# A nanobody against a Myxococcus M57 family metalloprotease

## The starting design

The starting design is a nanobody (VHH) of 114 residues, modelled with its three CDR loops against a helix of the target and the loop and strand that follow it. The target is an M57 family metalloprotease from Myxococcus, and the sequence used may represent only one domain. All structures and binding effects described here are inferred by computation, not observed in experiments.

Target sequence: MENEEIISNLIEAGYPAKDIQVINEAVFVGGDTRVTLQASREMLQAPPGSAEHYRTTNLVGPSVTKICLNPSASFNTYPKLSQGLDMAIDNYNALGLRFTFARGPTTGCSANIDMVTTTQDHS

Starting nanobody: QVQLVESGGGLVQAGGSLRLSCAASGSISNILVMGWYRQAPGKQRELVAAISSGGVTNYADSVKGRFTLSRDNAKNTVYLQMNSLKPEDTAVYYCNVRASDQYWGQGTQVTVSS

Residues are numbered sequentially along each chain, not by an antibody scheme. CDR2 lies along the helix: the binder's Ser52, Ser53 and Gly54 hydrogen-bond to the target's Asp90, Val56 rests on Asp90 and Ala94, and Asn58 bonds to the backbone of Ala94 and Leu95. In CDR1, Val33 meets the target's Asn93, while Leu32 covers Thr100 and Ala102 on the strand. Framework Tyr37 bonds to the backbone of the target's Gly96, and Arg98 of CDR3 to the backbone of Leu97 and to Thr100.

Each candidate carries substitutions in the nanobody and is compared with its parent, the best design up to that point.

## CDR2 and the target's Asp90

The first candidate, S53Y, sends computed binding sharply down. The binder's Ser53 hydrogen-bonds to the target's Asp90, whereas with tyrosine the nanobody cannot be placed reliably. Tyrosine keeps a hydroxyl but holds it at the end of a large ring, which may not fit so close to the helix.

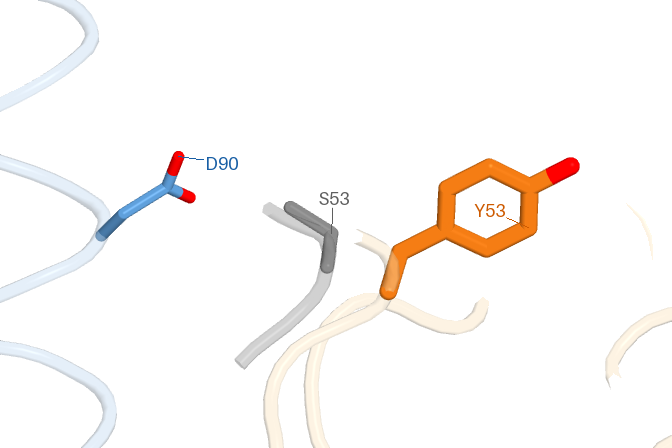
S53Y laid onto the parent's pose, with the old side chain in gray, the new one in orange and the target's Asp90 in blue. Here and below, any dashes link polar atoms that lie close in one sampled model; a bond that most other predictions lack is treated as absent in the text.

With S52N and R98N together, computed binding also falls steeply. In the parent, Ser52 sits against the target's Asp90 and Ala94, and Arg98 bonds to Leu97 and Thr100; the candidate has no dependable position. Asparagine is bulkier than serine and much shorter than arginine, so either substitution could be responsible.

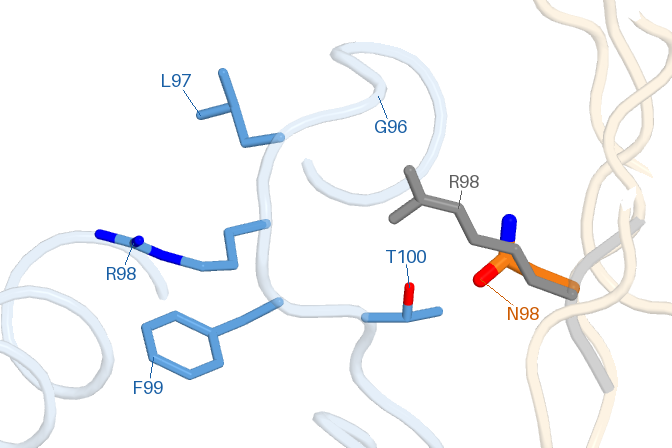
R98N superimposed on the parent's pose, beside target residues Gly96 to Thr100.

S53N raises computed binding and becomes the parent. The serine's hydrogen bond to the target's Asp90 gives way to a glancing contact, while in CDR3 the backbone of Ala99 gains a bond to the target's Lys66. The local contacts do not explain the improvement, though a small adjustment of the whole nanobody might.

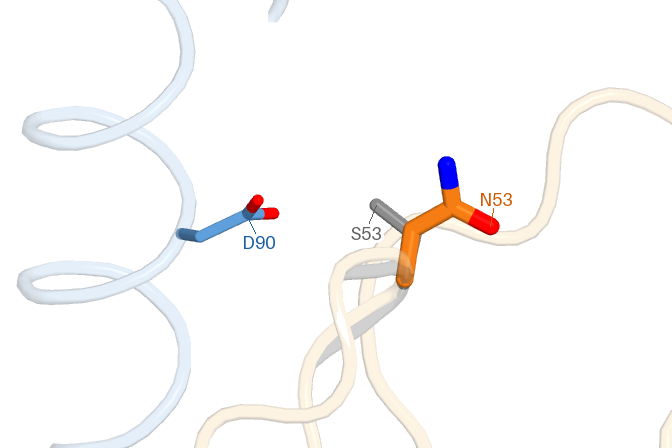
S53N next to the target's Asp90.

## CDR3 and the surface around Lys66 and Thr100

Pairing N30T in CDR1 with S100G in CDR3 takes computed binding a long way down. Asn30 grazes the target's Thr106, but threonine finds no lasting partner. Ser100 lightly touches the target's Lys66, Thr107 and Gly108, whereas glycine bonds through its backbone to Thr65. The binder also loses the Ala99 bond to Lys66, the Ala50 contact with Ala94 and the Asn58 contact with Leu95. A more flexible CDR3 may shift the fit, but the two substitutions cannot be separated.

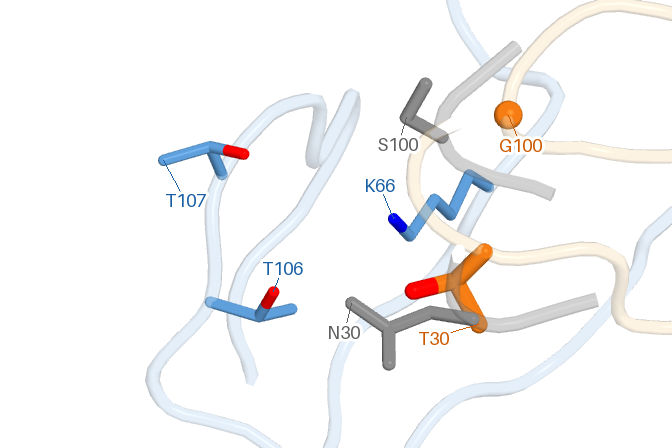
S100G and N30T with the target's Lys66, Thr106 and Thr107.

For T57F with S100T, computed binding goes down, though less severely. The new phenylalanine in CDR2 only brushes the target's Ala94, as Thr57 does, so its ring appears to add little. Threonine at binder position 100 keeps just a faint contact with Lys66, and the binder's Ala50 comes away from Ala94. Which substitution costs more is unclear.

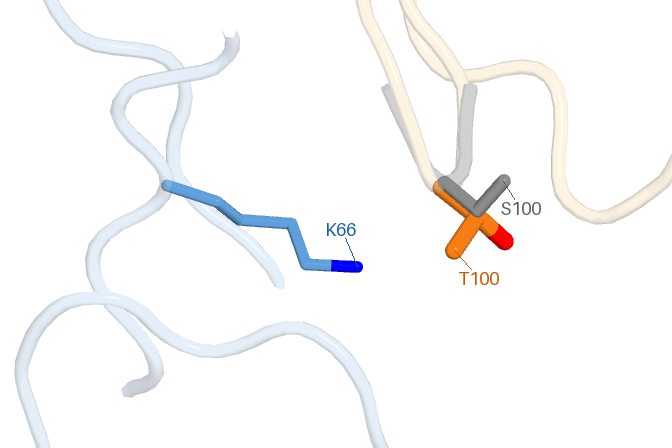
S100T near the target's Lys66, with the parent laid onto the candidate's pose.

R98K lowers computed binding greatly. In the parent, the binder's Arg98 hydrogen-bonds to the backbone of the target's Gly96 and Leu97 and to Thr100; lysine merely rests on Thr100. The binder's Leu32 moves from Thr100 to Lys66, and the Ala50 and Ala99 contacts disappear. Because the positive charge is retained, the likely cause is the loss of arginine's guanidinium group, which can donate hydrogen bonds in several directions at once.

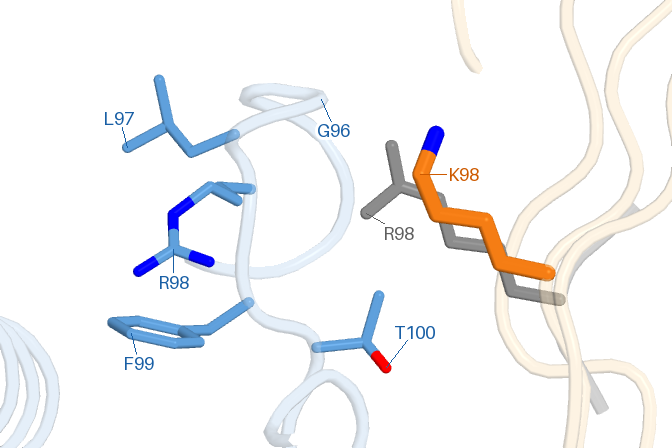
R98K alongside the target segment from Gly96 to Thr100.

## The helix face and the adjoining loop and strand

Computed binding drops far below the parent's with S52F. The binder's Ser52 lies against the target's Asp90 and hydrogen-bonds to it, but with phenylalanine the arrangement of the complex becomes uncertain. The ring cannot make that bond and probably needs more room than the helix allows.

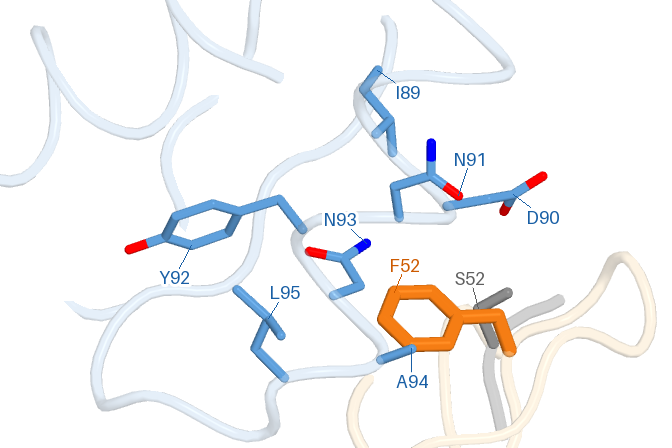
S52F overlaid on the parent's pose, with target residues Ile89 to Leu95.

The combination of V33N and R98V likewise brings computed binding down heavily. In the parent, Val33 lies on the target's Asn93 and Arg98 ties into the loop beyond the helix; for the candidate, no trustworthy complex emerges. A valine side chain cannot supply the arginine's hydrogen bonds, which may be explanation enough, so the effect of V33N remains unknown.

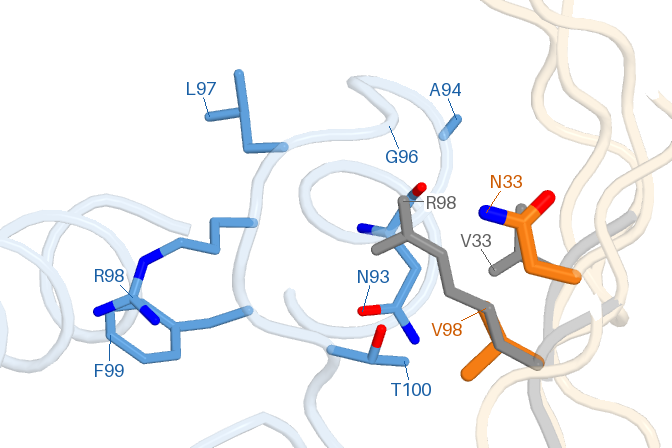
R98V and V33N placed on the parent's pose, with the target's Asn93, Ala94 and Gly96 to Thr100.

L32I, an exchange of isomers in CDR1, produces a large fall in computed binding. Leucine covers the target's Thr100 and Ala102, whereas isoleucine contacts Lys66 and Asn93 instead. The binder's Arg98 loses its bond to Thr100, and Ala99 its bond to Lys66. Isoleucine branches closer to the backbone, so the result suggests that the strand selects for shape as well as hydrophobicity.

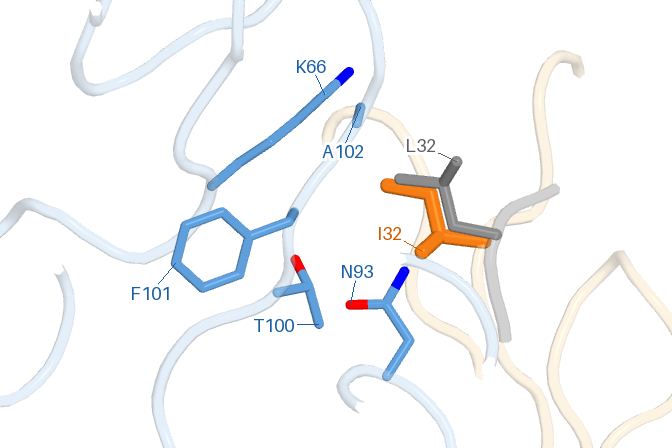
L32I among the target's Lys66, Asn93, Thr100 and Ala102.

When A50F is combined with R98G, computed binding goes down markedly. The binder's Ala50, at the start of CDR2, lies against the target's Ala94 in the parent, but the candidate cannot be positioned with any assurance. Phenylalanine may crowd that close contact, and glycine removes the arginine side chain altogether. Either could account for the result.

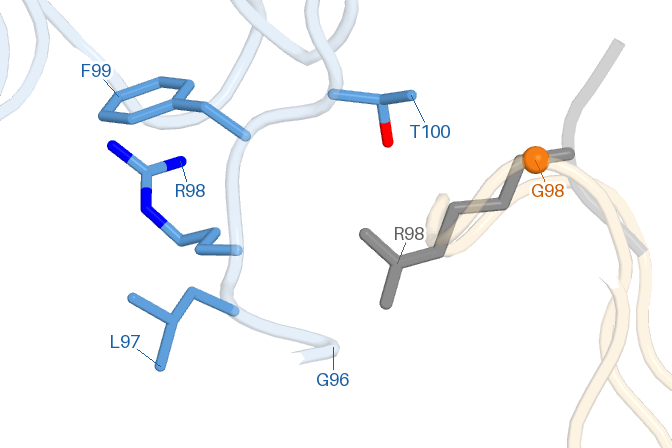
R98G on the parent's pose, facing target residues Gly96 to Thr100.

N53D cuts computed binding sharply. The binder's Asn53 only skims the target's Asp90, yet with aspartate the predicted complex is no longer reliable. The two side chains are almost the same size, which points to repulsion between neighbouring carboxylates. Even a lightly contacting position can evidently be sensitive to charge.

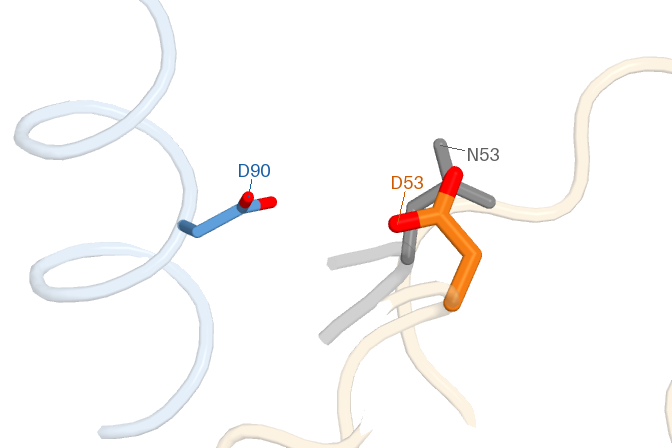
N53D laid over the parent's pose near the target's Asp90.

With N58D and A99P, computed binding is again much lower. In the parent, Asn58 bonds to the backbone of the target's Ala94 and lies against Leu95, while the Ala99 backbone bonds to Lys66; the candidate's placement is unresolved. Aspartate lacks the amide that can donate to a backbone carbonyl, and proline restricts CDR3 and has no backbone NH. Both are plausible causes.

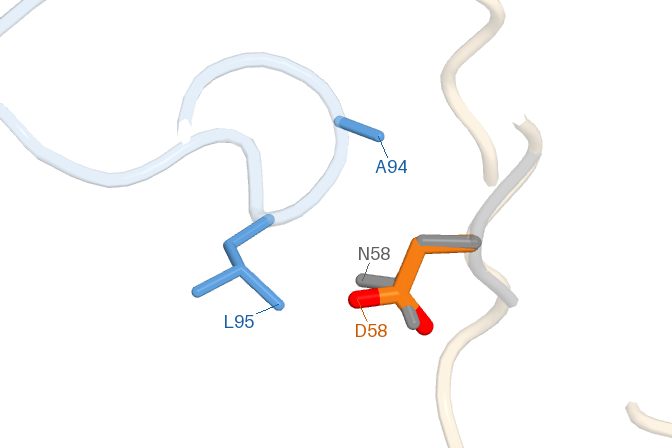
N58D superimposed on the parent's pose, with the target's Ala94 and Leu95.

S52L pulls computed binding far down. The serine's hydrogen bond to the target's Asp90 is impossible for leucine, and no convincing binding geometry is found. As with phenylalanine, a larger nonpolar side chain seems ill suited to this close, polar contact.

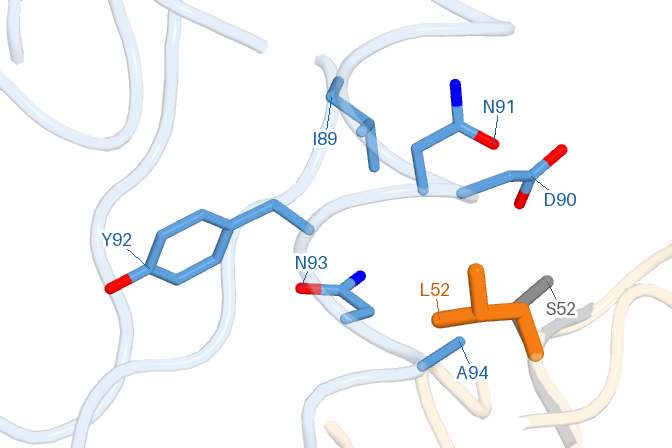
S52L set into the parent's pose beside target residues Ile89 to Ala94.

A steep decline in computed binding follows A50P with R98Y. These replace the binder's contact with Ala94 and its arginine bonds to Gly96, Leu97 and Thr100, and the new complex is too uncertain to interpret. Proline may distort the strand leading into CDR2, and tyrosine is a poor mimic of guanidinium, but neither is tested alone.

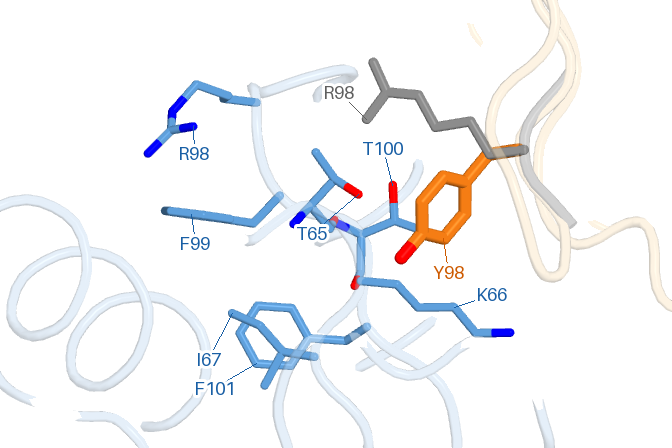
R98Y overlaid on the parent's pose, with the target's Thr65 to Ile67 and Arg98 to Phe101.

Making S52T and V56A in CDR2 drives computed binding down substantially. Threonine touches the target's Asp90, Asn93 and Ala94 but loses the serine's hydrogen bond, despite having a hydroxyl. Alanine retains the valine's contact with Asp90 and no longer reaches Ala94. The binder's Ala50 and Ala99 contacts also go. An extra methyl at one position and less bulk at the other may together unseat the loop.

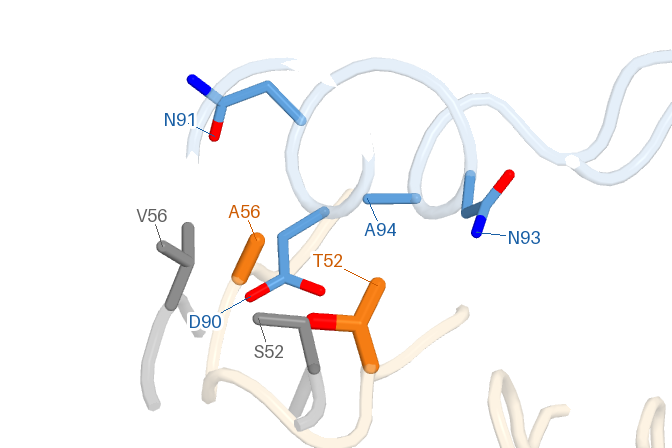
S52T and V56A against the target's Asp90, Asn91, Asn93 and Ala94.

## Positions facing Asn93, Lys66 and Asp90

With V33A and S100D, computed binding goes up, and this candidate becomes the parent. Alanine only grazes the target's Asn93, on which valine rests. At binder position 100, the serine's faint contacts become a salt bridge to the target's Lys66, a hydrogen bond to Thr107 and close contact with Thr107 and Gly108. The binder's Leu32 now also reaches Lys66, and Gln102 bonds to the backbone of the target's Arg98, although the Ala99 bond is lost. Charge pairing is an attractive explanation, since neither glycine nor threonine offers it, but a contribution from V33A cannot be excluded.

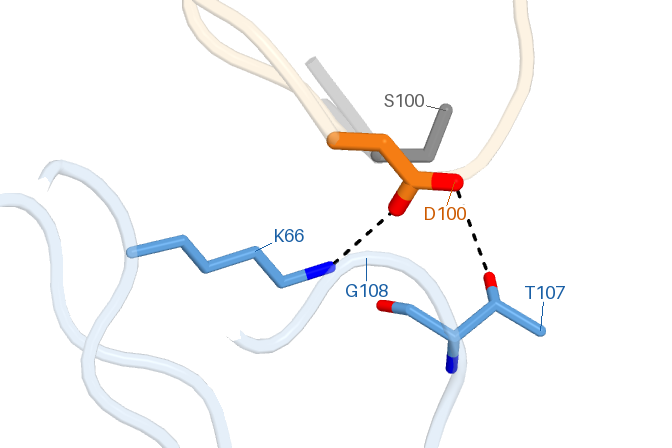
S100D with the target's Lys66, Thr107 and Gly108.

N53T leaves computed binding essentially unchanged, and the parent is kept. Threonine, like asparagine, makes only marginal contact with the target's Asp90. This fits a position that accepts modest, neutral polar side chains without needing a direct hydrogen bond.

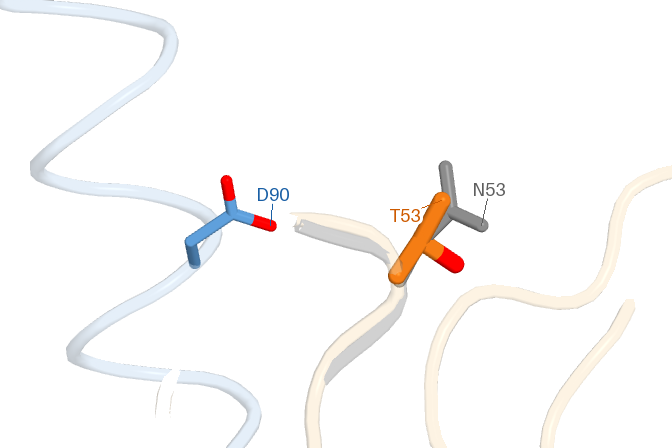
N53T beside the target's Asp90.

## The resulting complex

The best design carries V33A, S53N and S100D. Its computed binding is far above that of the starting nanobody, and its interface is predicted with confidence.

Final nanobody: QVQLVESGGGLVQAGGSLRLSCAASGSISNILAMGWYRQAPGKQRELVAAISNGGVTNYADSVKGRFTLSRDNAKNTVYLQMNSLKPEDTAVYYCNVRADDQYWGQGTQVTVSS

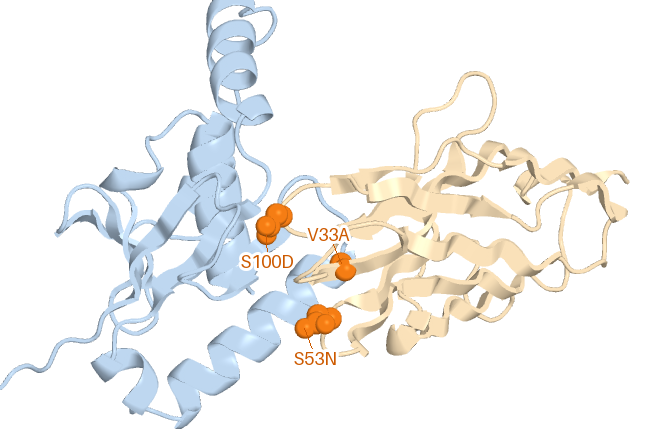
The whole final complex, with the target in pale blue, the nanobody in pale orange and the side chains that differ from the start as orange spheres.

## What the target asks of a binder

Along the target's helix, the predictions favor a compact CDR2. Serine at binder position 52 and the backbone of Gly54 hydrogen-bond to Asp90, while Ala50, Val56 and Asn58 fit around Ala94; changes to these last three are tested only in pairs. At position 53, asparagine is preferred to serine, and threonine does about as well as asparagine.

On the adjoining loop and strand, the predictions favor arginine at binder position 98, bonding to the target's Gly96, Leu97 and Thr100, and leucine at position 32, lying across Lys66, Thr100 and Ala102. Framework Tyr37 and Leu47 also meet the target's Gly96, but are not varied. Aspartate at binder position 100 complements the target's Lys66 and Thr107, with the caveat that its predicted benefit is seen only alongside alanine at position 33.

The changes to avoid, by these predictions, are bulky nonpolar residues at binder position 52, a large ring or negative charge at 53, and any replacement of Arg98 or Leu32 among those tried, even one as conservative as lysine for the arginine or isoleucine for the leucine.